Shaping a minibinder for a bacterial DUF5680 protein

A phenylalanine sits on a loop of our target, a bacterial DUF5680 domain-containing protein, offering an aromatic ring amid many charged side chains. Around it lies the site approached by an 81-residue helical minibinder. Nothing here was tested at the bench: the structures and all effects on binding are computed predictions.

The target's sequence is: MDKKLIEFLIKAKRKTYAGKGSETASSREKSHDLVYRENNFMYYDTYLGVEKFAGEEALWIADNPYWSMNYIGRVTGENFNVDFLKEALLNVPFGKPFRGSEKYEDGSYEYKCSINGNFDWFQGKEIISFCGKEVYECYFHGGLIK

The binder starts as: VSRMSRRSRGILARLMARIRRFFARVMRRLPGRSRRERREIRASYRQYQAAESALEAAFYARLAGLEVTDEEEEAVEEAEQ

Predicted starting complex, target first:
Amino acid sequence: MDKKLIEFLIKAKRKTYAGKGSETASSREKSHDLVYRENNFMYYDTYLGVEKFAGEEALWIADNPYWSMNYIGRVTGENFNVDFLKEALLNVPFGKPFRGSEKYEDGSYEYKCSINGNFDWFQGKEIISFCGKEVYECYFHGGLIK
Amino acid sequence: VSRMSRRSRGILARLMARIRRFFARVMRRLPGRSRRERREIRASYRQYQAAESALEAAFYARLAGLEVTDEEEEAVEEAEQ
């Protein structure tokens, strides 16, 4: 695992969606796009939808696609809080730099994330519960692009 | 990490102490930072507190703004091998 690339990826995630970063121009009709560049690394996140959504985060090294993660999710109950989701995503861990940490809580909200695999090839699911009842789910998978 | 040199072990120990003091200072000054900065620093601090290795601890300190010297980086890398 390239430590400088993972450091960049986590910084990029914190500067874009999770950190309430500004969007750039849409790449597809009505997409929400966010980009972050540093040295020869580029991070790009694009997604469609709001309450039900699908998207992709990807990394380039020296203009070559290197890694990606596709995700699809939905709000499944009342009281979903997008700010809580963004806070959970700010806790993205070094060892599994995909979504949030394995667990994160704030008040009545609980975030859980489970992952199978590693940076090279992985799949996972994150869930948010409010007062013990699921209000959000998202499935994701990804790995190296060659 | 039985192959880590005596010098590198000393550098690593001093770095870990420096990281601890860094977060103590940063956490005291949170009220003077922007809302976004406070959120990011708190996230890094929480992950530092949960870190299971010197590599993870140093990583989250760097995200929070601690500068790490080349010598310190070498010591962290040696500890990982």

The binder's third helix lies against that phenylalanine, the target's Phe94, and nearby Glu7 and Ile10. Its second helix runs past the target's Arg14, Leu90 and Asn91. Below, mutated residues always belong to the binder and the residues they touch to the target. Each mutant is built on, and compared with, the best design so far.

The first mutant is Met16→Leu + Arg36→Glu + Phe59→Val. Met16 has no lasting contact, Arg36 hydrogen-bonds to the backbone of Arg14, Lys15 and Gly19, and Phe59 rests against Glu7, Ile10 and Phe94. It ranks far worse, with no reliable placement on the target. Glutamate cannot donate arginine's hydrogen bonds, and valine fills less space than a ring, so either could be responsible.

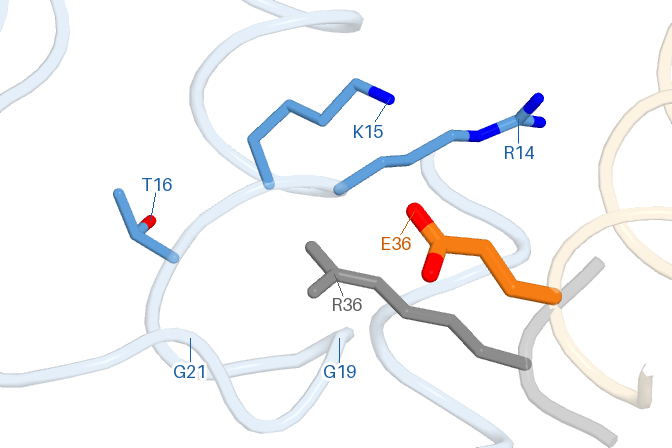
Arg36→Glu laid onto the earlier pose near target Arg14, Lys15 and Gly19, with the old side chain gray, the new one orange and target residues blue. These views use one predicted model apiece and draw its polar contacts as dashes; the discussion ignores those that don't recur across predictions.

Glu80→Tyr changes a fourth-helix residue that has no steady partner. The mutant ranks far worse, and its position becomes uncertain. The starting contacts do not explain why.

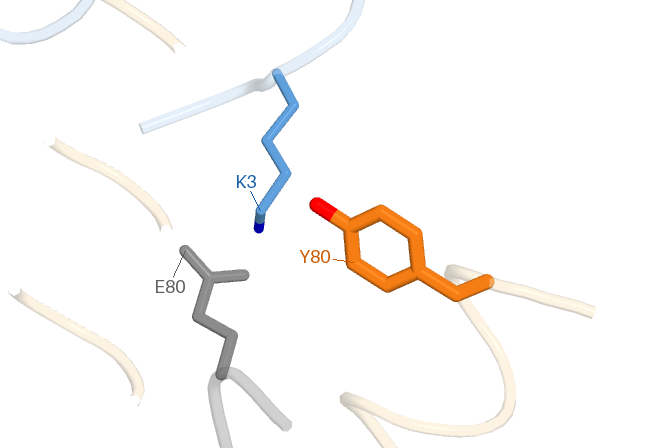
Glu80→Tyr superimposed on the earlier pose, beside target Lys3.

Phe59→Asp + Arg62→Val replaces the ring lying on Ile10 and Phe94, along with an arginine that forms a salt bridge with Glu7 but sits near the similarly charged Lys4. This ranks far worse, yielding no dependable complex. Putting a negative charge beside Glu7 while removing its positive partner is a plausible cause.

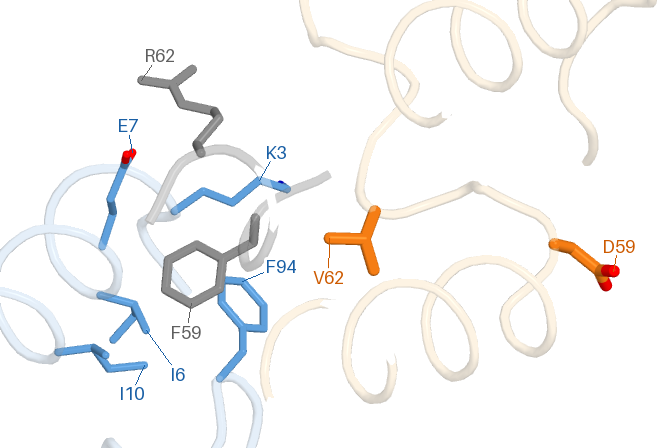
Phe59→Asp + Arg62→Val on the earlier pose, with target Glu7, Ile10 and Phe94.

Arg36→Trp + Ser44→Thr + Phe59→Leu alters the arginine that holds the target's backbone, a serine hydrogen-bonded to Arg14, and the ring against Phe94. The result ranks far worse and cannot be placed with confidence. Lost hydrogen bonds or altered packing may be to blame, but the effects cannot be separated.

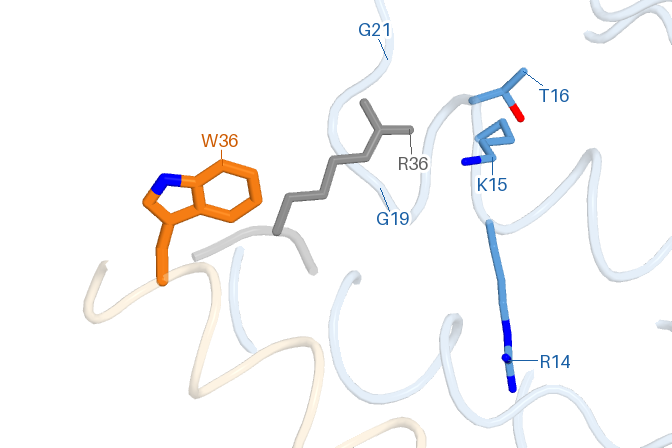
Arg36→Trp laid onto the earlier pose, near target Arg14, Lys15 and Gly19.

Arg46→Thr shortens a second-helix side chain that hydrogen-bonds to Asn91 and leans on Tyr104. It ranks far worse, leaving the binding mode unclear. Threonine probably cannot reach those partners, and its branched side chain is less suited to a helix.

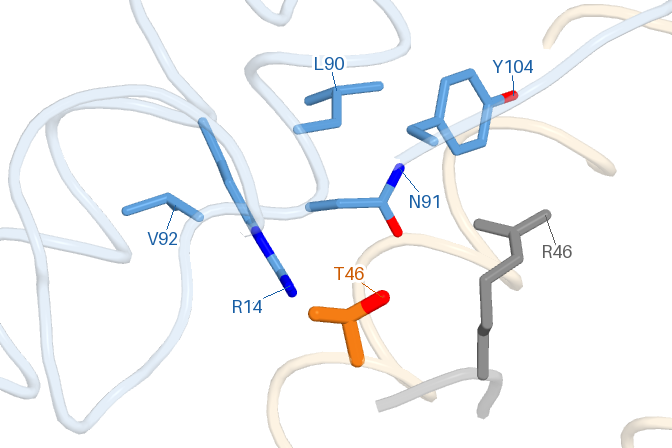
Arg46→Thr on the earlier pose, with target Asn91 and Tyr104.

In Gln47→Ser + Phe59→Tyr, the ring beside Ile10 gains a hydroxyl, and serine replaces a glutamine that hydrogen-bonds to Arg14 and the backbone of Asn91 and Val92. The pair ranks worse, without a trustworthy pose. Serine may be too short to make those bonds, though the tyrosine could also contribute.

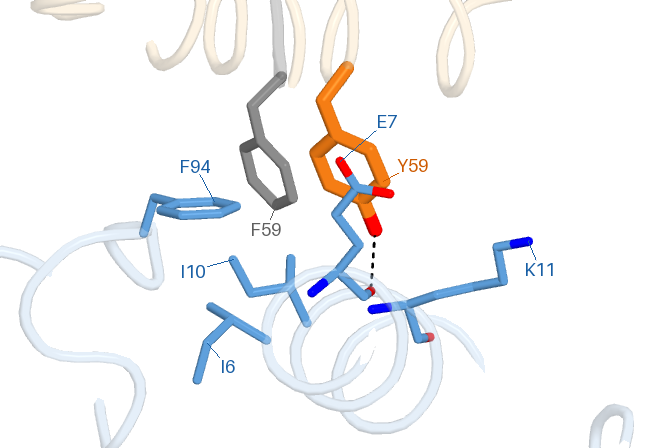
Phe59→Tyr among target Glu7, Ile10 and Phe94.

Next comes Glu40→Tyr + Phe59→Tyr + Glu80→Leu. Glu40 only grazes Arg14 and Lys15, Phe59 covers Ile10 and Phe94, and Glu80 has no regular contact. This combination ranks far worse, and no convincing complex emerges. Burying a hydroxyl at position 59 might be costly, but that mutation is not isolated here.

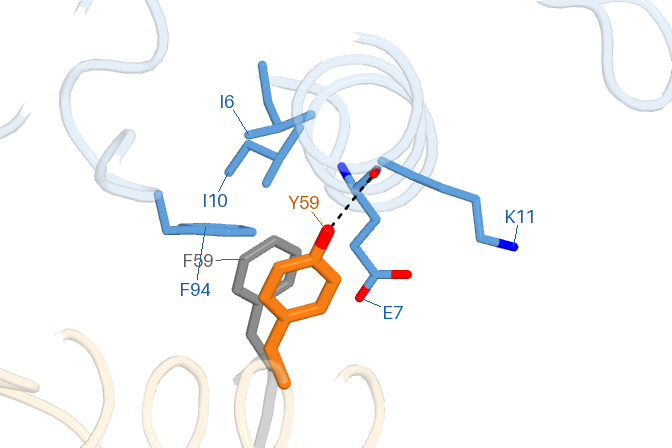
Phe59→Tyr with target Ile6, Ile10, Lys11 and Phe94.

Arg36→Glu now appears alone, reversing the charge of the residue bonded to the backbone of Arg14, Lys15 and Gly19. It ranks far worse, with no settled placement. The starting design apparently depends on this arginine, whose hydrogen-bond donors suit backbone carbonyl oxygens.

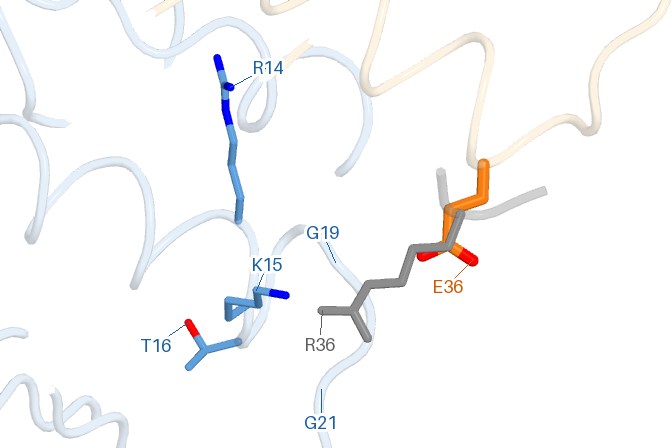
Arg36→Glu near target Arg14, Lys15 and Gly19.

Phe59→Tyr + Tyr60→Phe moves a hydroxyl between neighboring rings. Both touch Phe94, and Tyr60 also meets Pro93 and hydrogen-bonds to the Phe94 backbone. The swap ranks far worse and leaves the pose in doubt. Either the added hydroxyl or the missing one could account for it.

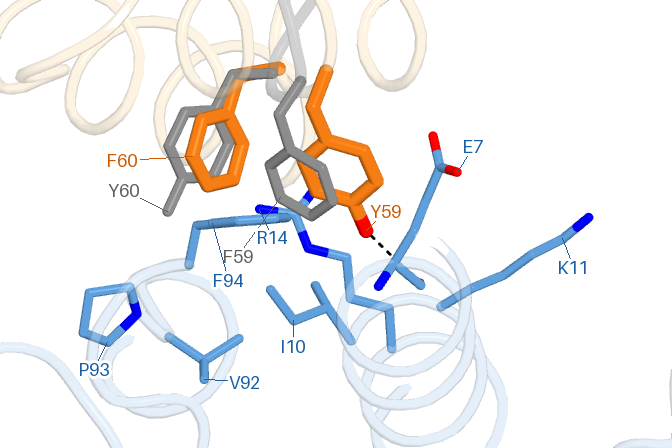
Phe59→Tyr + Tyr60→Phe beside target Ile10, Pro93 and Phe94.

Glu40→Leu + Gln47→Val + Arg62→Gly replaces a glutamate that skims Arg14 and Lys15, the glutamine bonded to Arg14, Asn91 and Val92, and the salt-bridge partner of Glu7. It ranks far worse, with no reliable docking. Losing those polar contacts probably hurts, and glycine tends to loosen a helix.

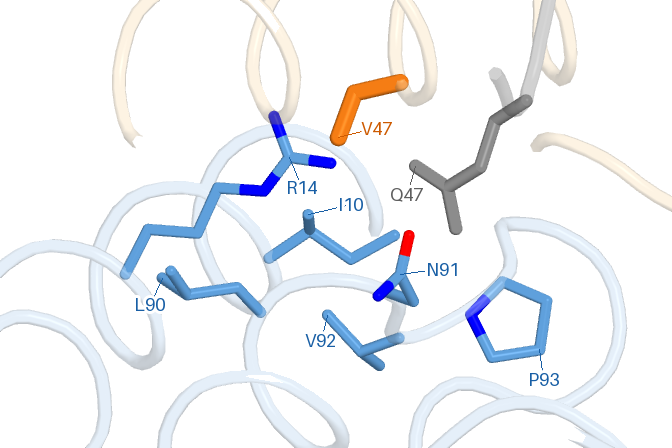
Gln47→Val on the earlier pose, with target Arg14, Asn91 and Val92.

Leu63→Tyr + Glu80→Tyr puts rings where Leu63 lightly brushes Glu7, Ile10, Lys11 and Arg14, and where Glu80 lacks a steady partner. The mutant ranks far worse and its placement is unresolved. Since Glu80→Tyr does that alone, little can be concluded about position 63.

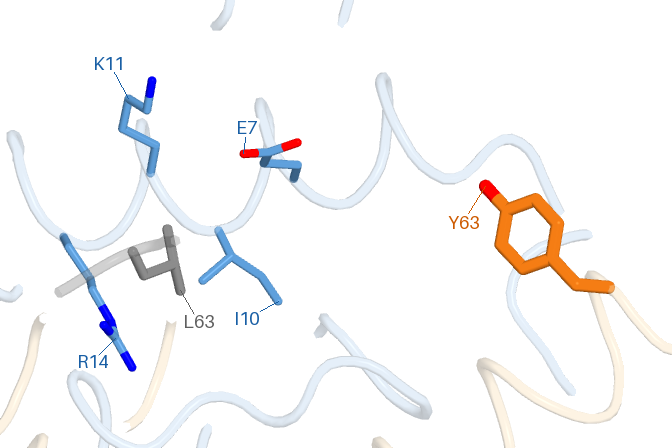
Leu63→Tyr laid onto the earlier pose, near target Glu7, Ile10, Lys11 and Arg14.

Leu55→Tyr enlarges a third-helix residue lying against Lys3 and Phe94. It ranks far better and becomes the best design so far. Tyrosine keeps both contacts and adds a hydrogen bond to Glu7, so it likely suits this border between greasy and charged surface. Elsewhere, the binder's Arg36 loses its bond to the Lys15 backbone, and its Arg39 moves off Lys20 and Leu90.

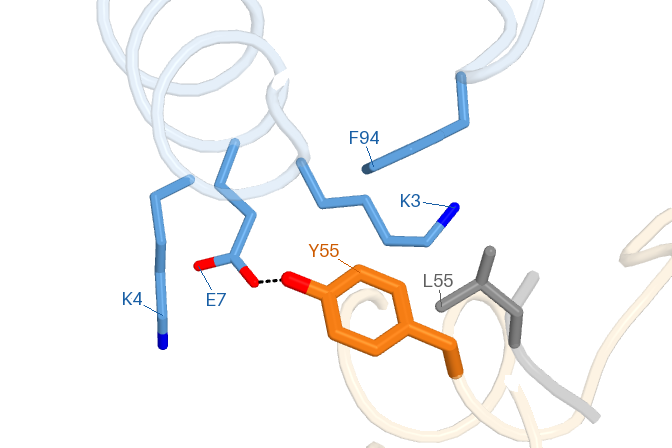
Leu55→Tyr with target Lys3, Glu7 and Phe94.

With Tyr55 carried forward, Glu56→Arg reverses the charge of its neighbor, which rests on Phe94. This ranks far worse, giving no credible pose. The contact alone does not explain it, though extra positive charge may be unwelcome on an arginine-rich binder facing several lysines.

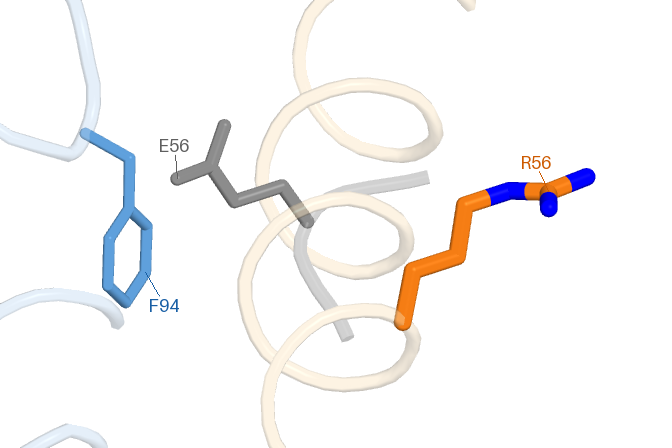
Glu56→Arg superimposed on the earlier pose, beside target Phe94.

Arg36→Glu + Glu40→Leu changes residues that now make only glancing contact, Arg36 with Gly19 and Glu40 with Arg14. The pair ranks better, and both mutations are kept. Leu40 settles against Leu90, a hydrophobic match that may supply the gain, while Glu36 just brushes Ala18, Gly19 and Lys20. Arg36→Glu was damaging in the starting design, but here the arginine has no backbone bonds left to lose, which may explain the difference.

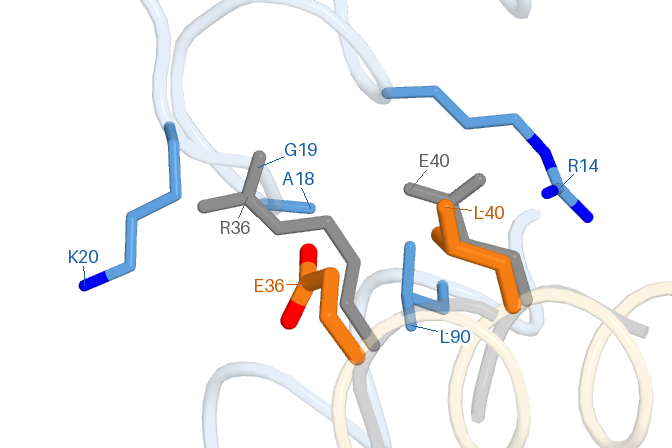
Arg36→Glu + Glu40→Leu near target Arg14, Gly19, Lys20 and Leu90.

In Ser34→Pro + Tyr60→Phe + Glu80→Asp, Ser34 is a loop residue without a steady partner, Tyr60 hydrogen-bonds to the Phe94 backbone, and Glu80 by now forms a salt bridge with Lys3. The mutant ranks better, so all three carry forward. Phe60 gives up the hydrogen bond and nestles against Ile10 and Phe94, Asp80 keeps the salt bridge, and Pro34 makes no lasting contact. The binder's Arg39 returns to Leu90, although it and the binder's Arg35 now sit near the positive Lys20. Better hydrophobic packing is a reasonable explanation, as is a stiffer loop, but no single mutation can take the credit.

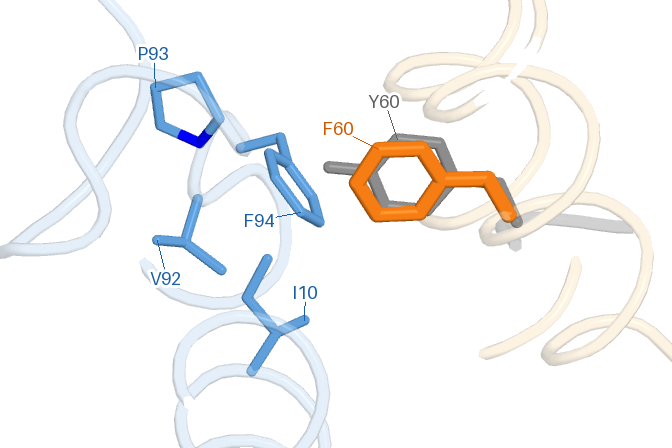
Tyr60→Phe with target Ile10, Pro93 and Phe94.

Glu36→Phe + Glu56→Arg + Glu77→Gln removes three acids: Glu36 grazes Gly19 and Lys20, Glu56 lies on Phe94, and Glu77 scarcely reaches Lys4. It ranks far worse. Phe36 leans on Lys20, Arg56 stays on Phe94, and Gln77 still only brushes Lys4. The binder's Arg35 gains a salt bridge with Asp83, but its Arg39 loses a hydrogen bond to the Ala18 backbone and its Glu73 approaches the like-charged Glu7. Glu56→Arg is the main suspect, given its earlier result alone.

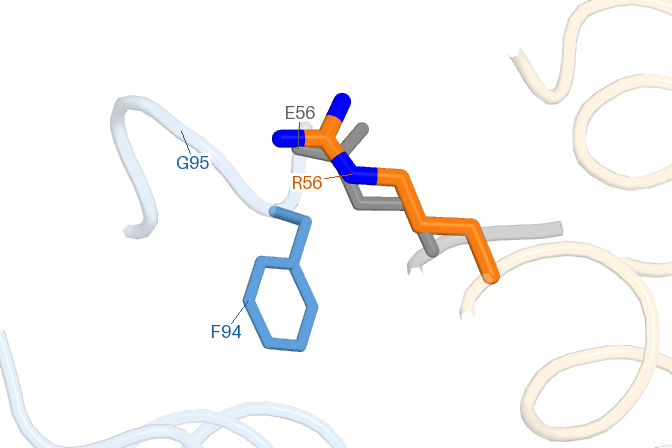
Glu56→Arg beside target Phe94 and Gly95.

The best design overall carries Ser34→Pro + Arg36→Glu + Glu40→Leu + Leu55→Tyr + Tyr60→Phe + Glu80→Asp. It ranks far better than the start, with a confidently predicted interface.

Its sequence is: VSRMSRRSRGILARLMARIRRFFARVMRRLPGRPREERRLIRASYRQYQAAESAYEAAFFARLAGLEVTDEEEEAVEEADQ

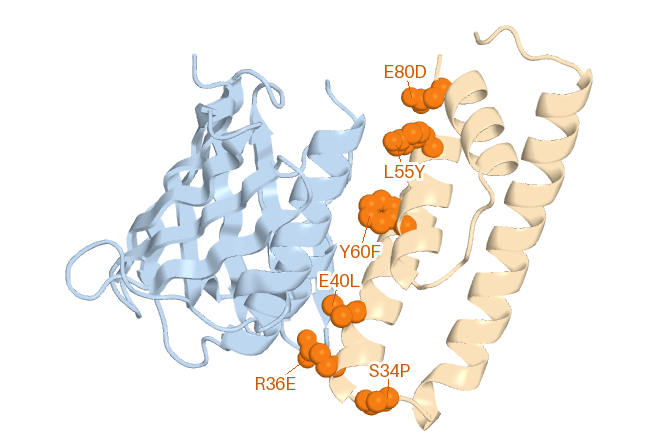
The whole final complex, with the target pale blue, the binder pale orange and side chains that differ from the start as orange spheres.

The predictions favor a binder that covers the target's Phe94 and Ile10 with aromatic rings. Tyrosine at binder position 55, which also hydrogen-bonds to Glu7, is the clearest gain, and phenylalanines at 59 and 60 complete the cluster. On the second helix, the favored design sets Leu40 and Ala43 against the target's Leu90. Polar binder residues surround this packing: Ser44 bonds to Arg14, Gln47 to the backbone of Leu90 and Val92, and Arg46 to Asn91. Salt bridges join the binder's Arg39 and Arg46 to Glu87, its Arg62 to Glu7, and an acid at 80 to Lys3.

The predictions disfavor threonine at binder position 46, arginine at 56 and tyrosine at 80. Every mutant replacing the binder's Gln47, Phe59 or Arg62 also ranks worse, though always alongside other mutations. Position 36 depends on context: arginine appears worth keeping while it holds the target's backbone, and glutamate is accepted once Tyr55 and Leu40 are in place.